# Antibody variants against a HEPN domain-containing protein

The target is a HEPN domain-containing protein from a Candidatus Bathyarchaeota archaeon: MEPALRGIIEKVIDEELSDDKLGSNHSVFNAFKDRGLIDSVSSAMFGRVYMRAYQAWLDYKASHAEEPRPEEAVELVRIFETRAIEIKSKITGIASL

The starting antibody Fv, numbered sequentially along each chain, is: VH: EVQLVQSGAEVKKPGSSVKVSCKASGGTSDSYGYSWVRQAPGQGLEWMGVILPNFGSANYAQKFQGRVTITADESTSTAYMELSSLRSEDTAVYYCARVDRDKKTKKKSAYWGQGTLVTVSS VL: NFMLTQPHSVSESPGKTVTISCTRSSGIIIFVPVQWYQQRPGSAPTTVIYDNDNRQSGVPDRFSGSIDSSSNSASLTISGLKTEDEADYYCGSFDDSTDYNVFGGGTKLTVL

Structure prediction before any mutation:
């Protein structure tokens, strides 16, 4: 993917990992878990970070009248694999002892 | 430096409830959580649950779901743990622990209360 | 669900180095942070290491933490052992499939 798109994706991930975003999302997903709608708050939070990045990718392509390319989807997954320790640590850090 | 002071020891009968308090002093972080951990005599540490007071969310270990309630009163800097339907196997020392996170430095500081012995006997 | 397995006990002489292991039974240990707790006899636990390798303020630099991804384990290393290091040591981590904190079974350190 081009550097400008990658920069936007990385920034959206950073924004989703702010304490305020993580805390408010934790509260919502914890309410879903209490009602039996999901089994894991942390897994739902990880999925939300991914979907925000995915949305940013699609929004960028649409704003440039371009089609999303399959190799860009692979690169998006690779960004998450590269940052997995950081993302998971920040998510689990909310409630870690 | 946060200090956590817990309420005094309690002797309870089976089937009753206990509510343990944990008062914090000195905390300045706006990102923190309280966990409750218990330790039966001669045993290891067992996590019971956590509350994130500024987000109003609590999560409990499956073993205690339905019997434990963890709350916090921000105005008094006090966390509470209530355990109902007590049994003899609930005899333990109950600890509160608070973890503060500094948004800027990413530094974590963990503080532990002195423990509260709860004895469940007939 | 996973377990954190620690040796039941370890012992070593003053001035020497000891390493306490903490092995995660399932899942990948490097994806979640590991903490280490010290509990002296008759006392409340204290946190000595947070987020794998960070010492809490006031903890001597002879305490260190590390992760070995190939064995799926964490280690607490205490160098220059002192008699006051005699305590129970617990590792702890987070189970992101259940959102619970999990403790290891604990290791009794004896300083002979």

Every structure and outcome here is a prediction, and none rests on a measurement.

## Light Q35→I / T98→Y

The mutant light Q35→I / T98→Y is about as likely to bind as the start, by the model. In CDR-L1, isoleucine lies against target L97 just as glutamine does. In CDR-L3, position 98 hydrogen-bonds to target K33 through its backbone, which tyrosine can also supply. The start remains the running best.

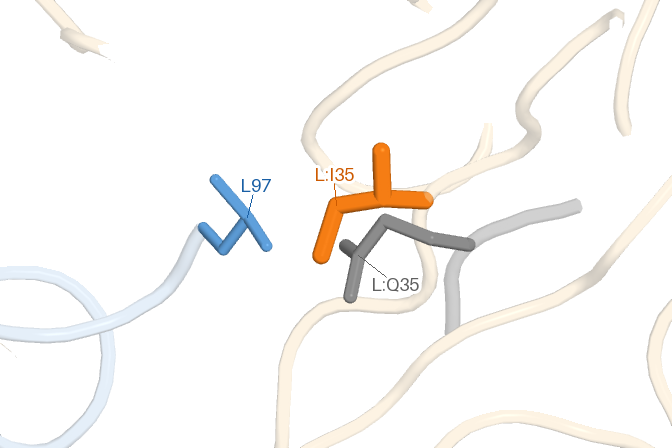
Light Q35→I is shown beside target L97, with the old side chain gray, the new one orange and the target blue. Each close-up shows one of several predicted models, with close polar atoms joined by dashes; a bond that most other predictions lack is treated as absent in the text.

## Heavy V99→W

Heavy V99→W leaves the modelled chance of binding about the same and is not kept. This CDR-H3 valine rests against target L97. Tryptophan is much larger, yet it only grazes target I94, S96 and L97, so the added bulk brings no closer fit.

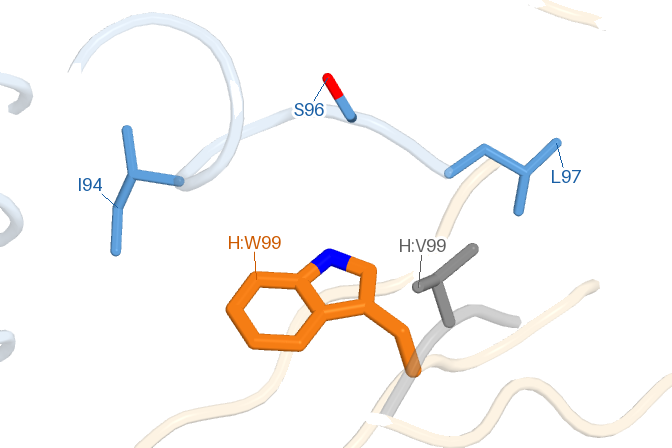
Heavy V99→W appears with target I94, S96 and L97.

## Light D99→I

With light D99→I, the antibody is far less likely to bind, by the model. The CDR-L3 aspartate forms a salt bridge with target K33, sits against S40 and V41, and hydrogen-bonds to S42 and the backbone of V41 and S42. Isoleucine's side chain can make none of these polar bonds, which probably explains the loss, although the mutant cannot be placed reliably on the target.

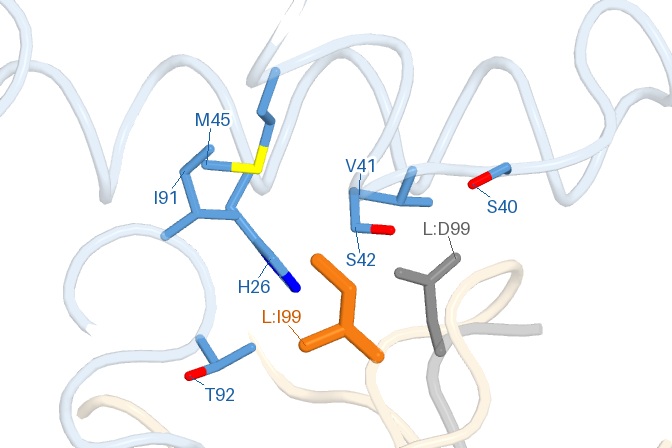
The site of light D99→I is drawn with target residues including S40, V41 and S42.

## Heavy K103→M

The replacement heavy K103→M makes little difference to predicted binding. Methionine keeps this CDR-H3 position in touch with target D19 but gives up the salt bridge to D20. Heavy R101 also loses its bridge to target D19, while gaining a hydrogen bond to the backbone of target I94 that may partly compensate. Lysine stays.

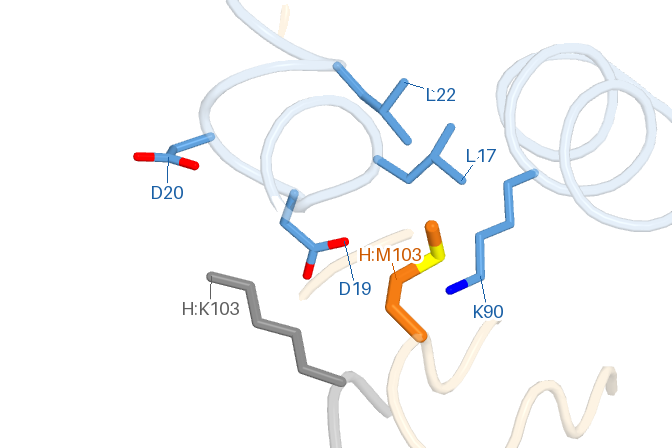
Heavy K103→M is shown near target D19 and D20.

## Light Q35→Y

By the model, light Q35→Y is neither more nor less likely to bind. The ring reaches target S96 as well as L97, but light F94 loses contact with target A95, and light N101 no longer lies against L97. These changes may cancel, and the start is still the running best.

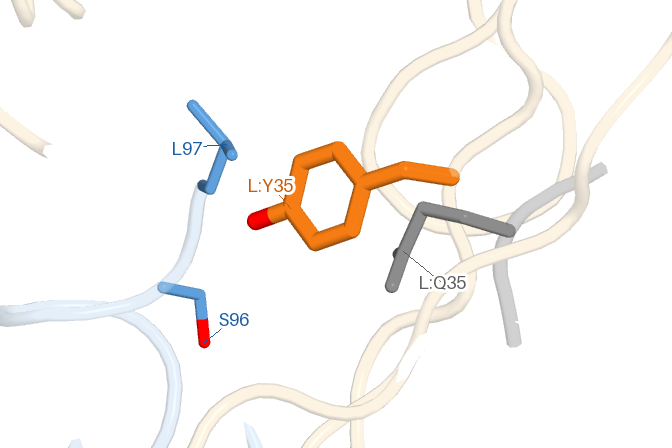
Light Q35→Y appears beside target S96 and L97.

## Heavy N54→K

Heavy N54→K makes binding more likely, by the model, and becomes the running best. The CDR-H2 asparagine has no steady partner, whereas the longer, positive lysine forms a salt bridge with target D20. Heavy S31 also gains a hydrogen bond to target D19, and heavy F55 meets target S24. Both of those contacts appear in neutral mutants too, so the new charge pair is the likelier cause.

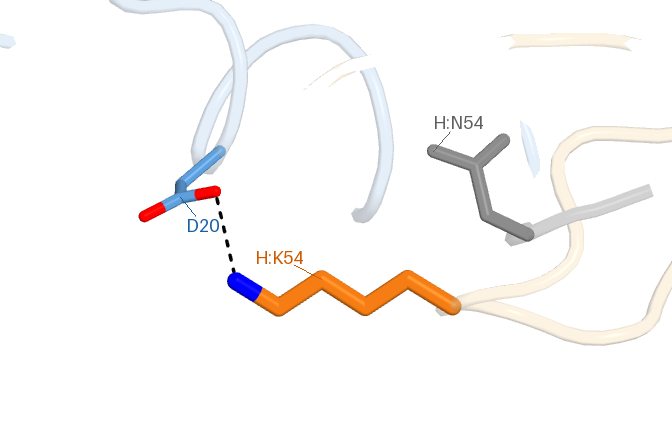
Heavy N54→K is drawn with target D20.

## Light T98→E

Adding light T98→E leaves the predicted likelihood of binding essentially unchanged, so threonine stays. Glutamate might be expected to pair with target K33, but only the existing backbone hydrogen bond appears. A nearby opposite charge does not guarantee a salt bridge.

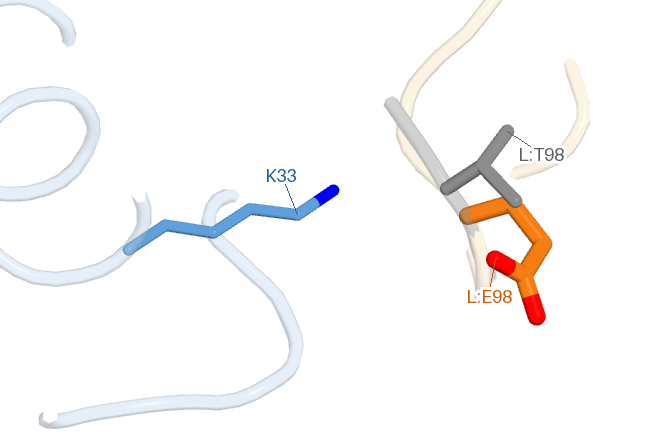
Light T98→E is shown with target K33.

## Light V32→A / Y100→E

The model finds light V32→A / Y100→E more likely to bind, and both replacements are carried forward. In CDR-L1, valine presses on target T92, while alanine only brushes S89 and T92, and neighbouring light P33 now settles against S89. In CDR-L3, tyrosine skims target K33, and glutamate has no lasting contact. A smaller residue at 32 may let its loop sit better, but neither replacement is tested alone, so neither can take the credit.

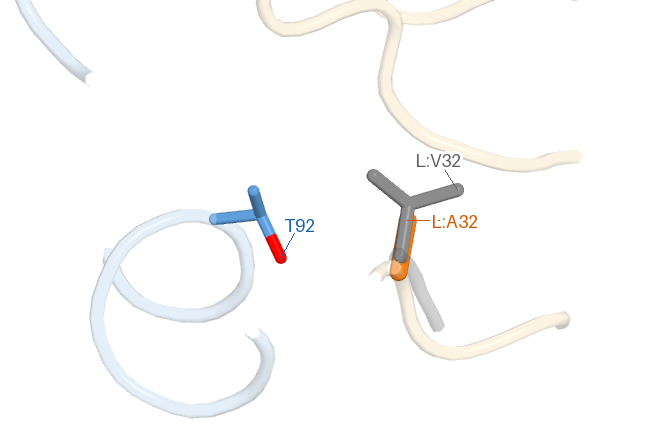
Light V32→A appears next to target T92.

## Heavy G33→S

Heavy G33→S is more likely to bind, by the model, and joins the running best. Glycine at this CDR-H1 position makes no steady contact, and serine only just reaches target I94 and S96. Nearby, heavy V50 and L52 gain contact with target A95 and I94 respectively, and heavy N59 hydrogen-bonds to target N30, though heavy F55 loses its backbone bond to target S27. The benefit may therefore be indirect, through the seating of CDR-H2.

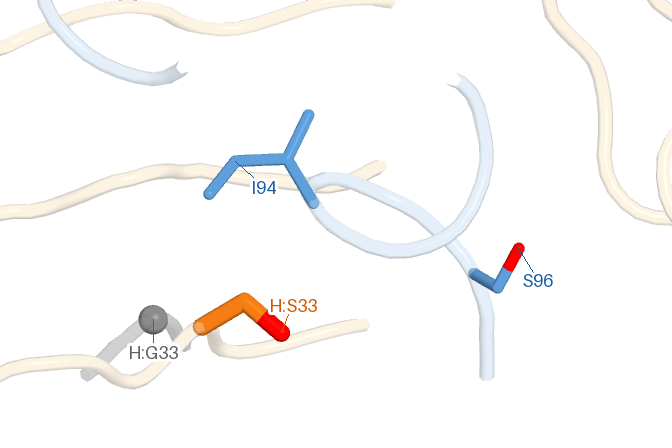
Heavy G33→S is drawn with target I94 and S96.

## Heavy S57→Q / R101→D

Binding becomes far less likely, by the model, with heavy S57→Q / R101→D. In CDR-H2, glutamine keeps serine's hydrogen bond to target H26 and leans on N30 instead of S27. In CDR-H3, aspartate loses arginine's salt bridge to target D19 and its bond to the G93 backbone, and hardly reaches I94. Heavy S31 also lets go of target D19. Reversing a charge beside an acidic patch is the plausible cause, but the pairing prevents a firm assignment.

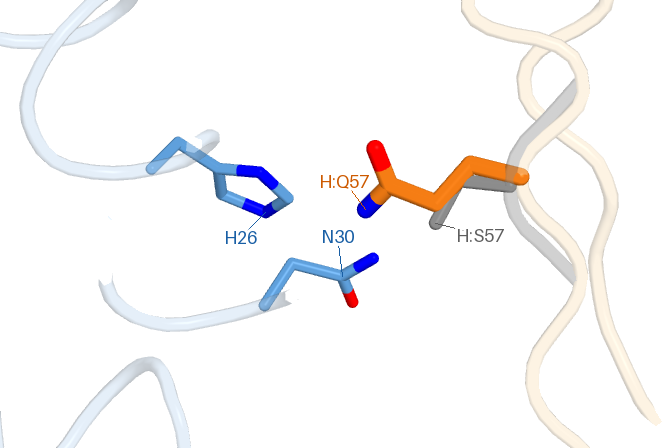
Heavy S57→Q is shown with target H26 and N30, the old binder laid onto the new pose.

## Light F31→L

Light F31→L is about as likely to bind as the running best, by the model, and is not adopted. Leucine covers target I85 and K88 as the CDR-L1 phenylalanine does, suggesting that this helical surface does not require an aromatic ring.

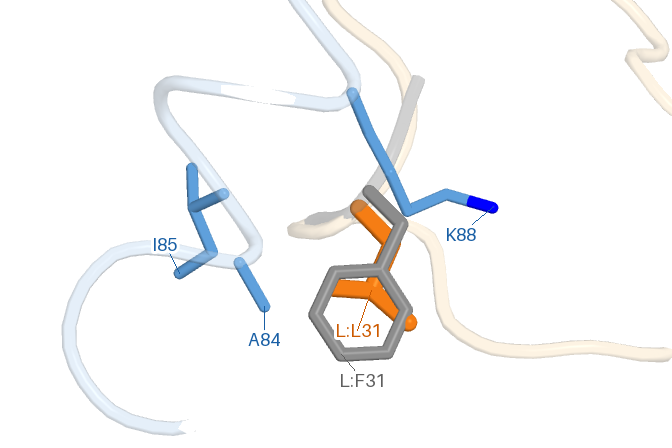
Light F31→L appears with target A84, I85 and K88.

## Light Q35→L

The mutant light Q35→L is less likely to bind, by the model. Leucine still touches target L97, but light P33 loses its contact with target S89. Isoleucine and tyrosine are neutral here in the starting design, so a simple need for glutamine does not fit. Leucine's shape or the altered surroundings may matter.

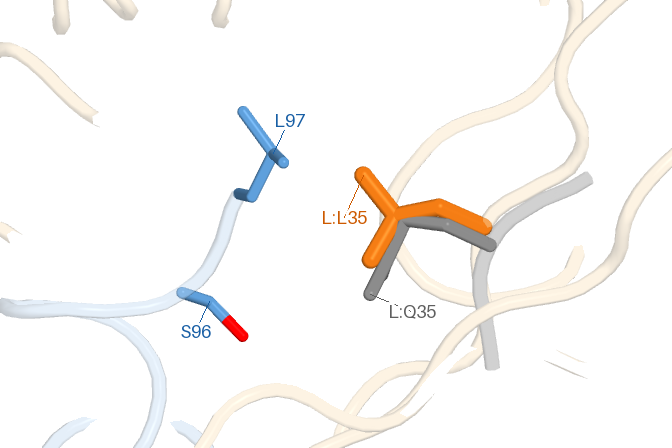
Light Q35→L is drawn beside target S96 and L97.

## Light F31→M

Predicted binding holds steady with light F31→M, and phenylalanine stays. Methionine preserves the contacts with target I85 and K88. Taken with leucine, this suggests that several sizeable hydrophobic side chains can serve here.

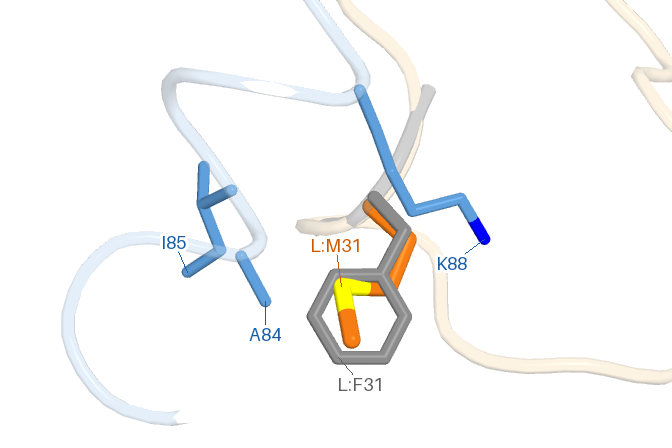
Light F31→M is shown with target A84, I85 and K88.

## Heavy S35→T

Heavy S35→T lowers the modelled likelihood of binding and is dropped. Both residues touch target L97 from CDR-H1, but with threonine, light N101 no longer rests on L97, light F94 leaves target A95, and heavy N59 loses its bond to target N30. The extra methyl group may crowd the pocket around L97.

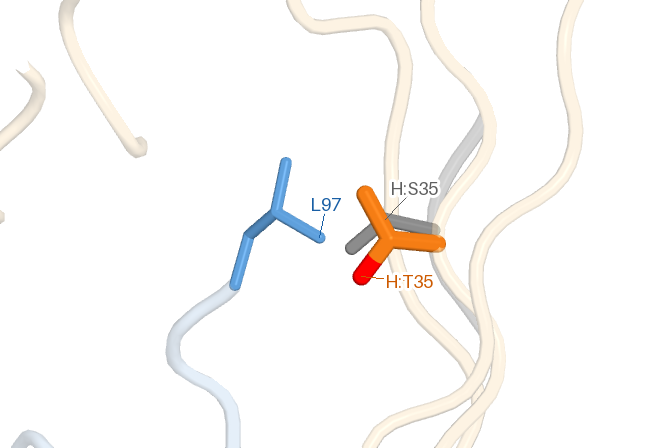
Heavy S35→T appears beside target L97.

## Light D99→Q

With light D99→Q, binding is about equally likely, by the model, and aspartate is retained. Glutamine gives up the salt bridge to target K33 and the hydrogen bonds to V41 and S42, but stays against V41 and bonds to H26. The backbones of light I30 and F31 also gain bonds to target S89 and T92. Set beside isoleucine, this suggests that hydrogen bonding matters more here than negative charge.

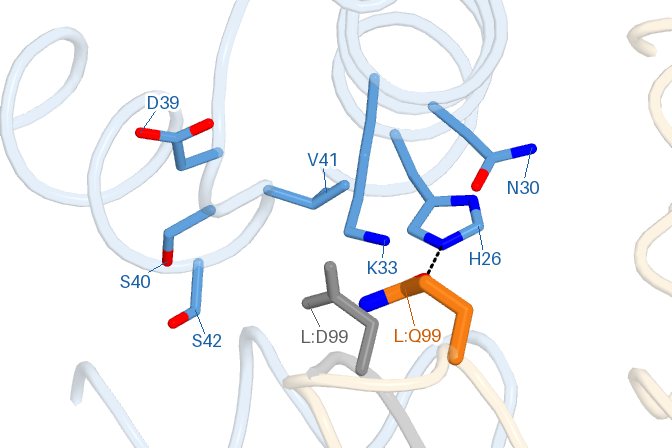
Light D99→Q is drawn with target residues including H26, K33, V41 and S42.

## Light P33→S

Light P33→S has no clear effect on the predicted chance of binding. Serine makes only glancing contact with target S89, where the CDR-L1 proline sits closely, while light F31 gains contact with target A84. The running best is unchanged.

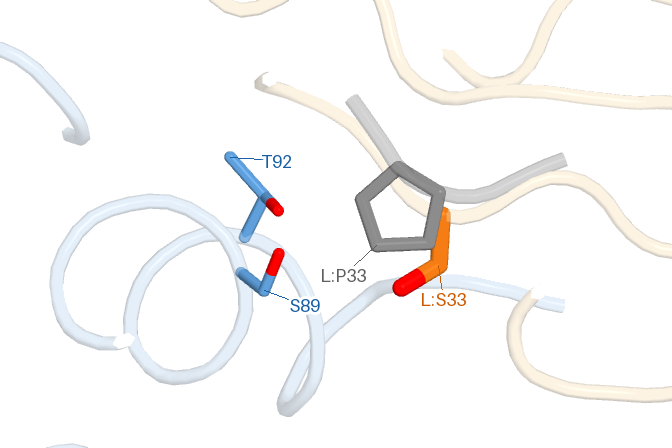
Light P33→S is shown near target S89 and T92.

## Heavy G33→S / N54→K with light V32→A / Y100→E

The best design of the series carries these four replacements and is far more likely to bind than the start, by the model. Its interface is predicted with confidence.

Its sequence is: VH: EVQLVQSGAEVKKPGSSVKVSCKASGGTSDSYSYSWVRQAPGQGLEWMGVILPKFGSANYAQKFQGRVTITADESTSTAYMELSSLRSEDTAVYYCARVDRDKKTKKKSAYWGQGTLVTVSS VL: NFMLTQPHSVSESPGKTVTISCTRSSGIIIFAPVQWYQQRPGSAPTTVIYDNDNRQSGVPDRFSGSIDSSSNSASLTISGLKTEDEADYYCGSFDDSTDENVFGGGTKLTVL

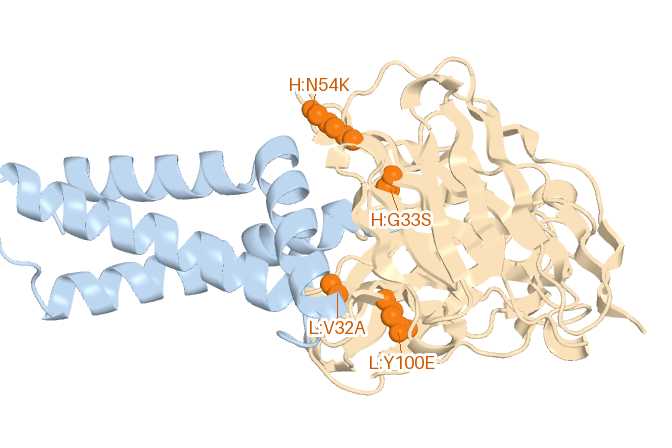
The whole final complex has the target in pale blue, the binder in pale orange and the side chains that differ from the start as orange spheres.

## What this target wants from a binder

The predictions favor a close-fitting pocket for the target's C-terminal L97, lined by heavy S35, V99 and W112 and light Q35 and F103, with light Y37 and N101 bonding to its backbone. Extra bulk or hydrophobicity here brings no predicted gain, and threonine at heavy 35 and leucine at light 35 are best avoided.

Opposite target D19 and D20, they favor long, positive side chains. Lysine at heavy 54 has the clearest support, arginine at heavy 101 appears worth keeping, and heavy 103 tolerates methionine. An acid at heavy 101 is suspect, though it is tested only in a pair.

Light 99 appears to need a hydrogen-bonding side chain near target V41, with aspartate or glutamine accepted and isoleucine strongly disfavored. Light 31 can cover target I85 and K88 with phenylalanine, leucine or methionine. Where direct contact is slight, the predictions prefer serine to glycine at heavy 33, and favor alanine at light 32 together with glutamate at light 100.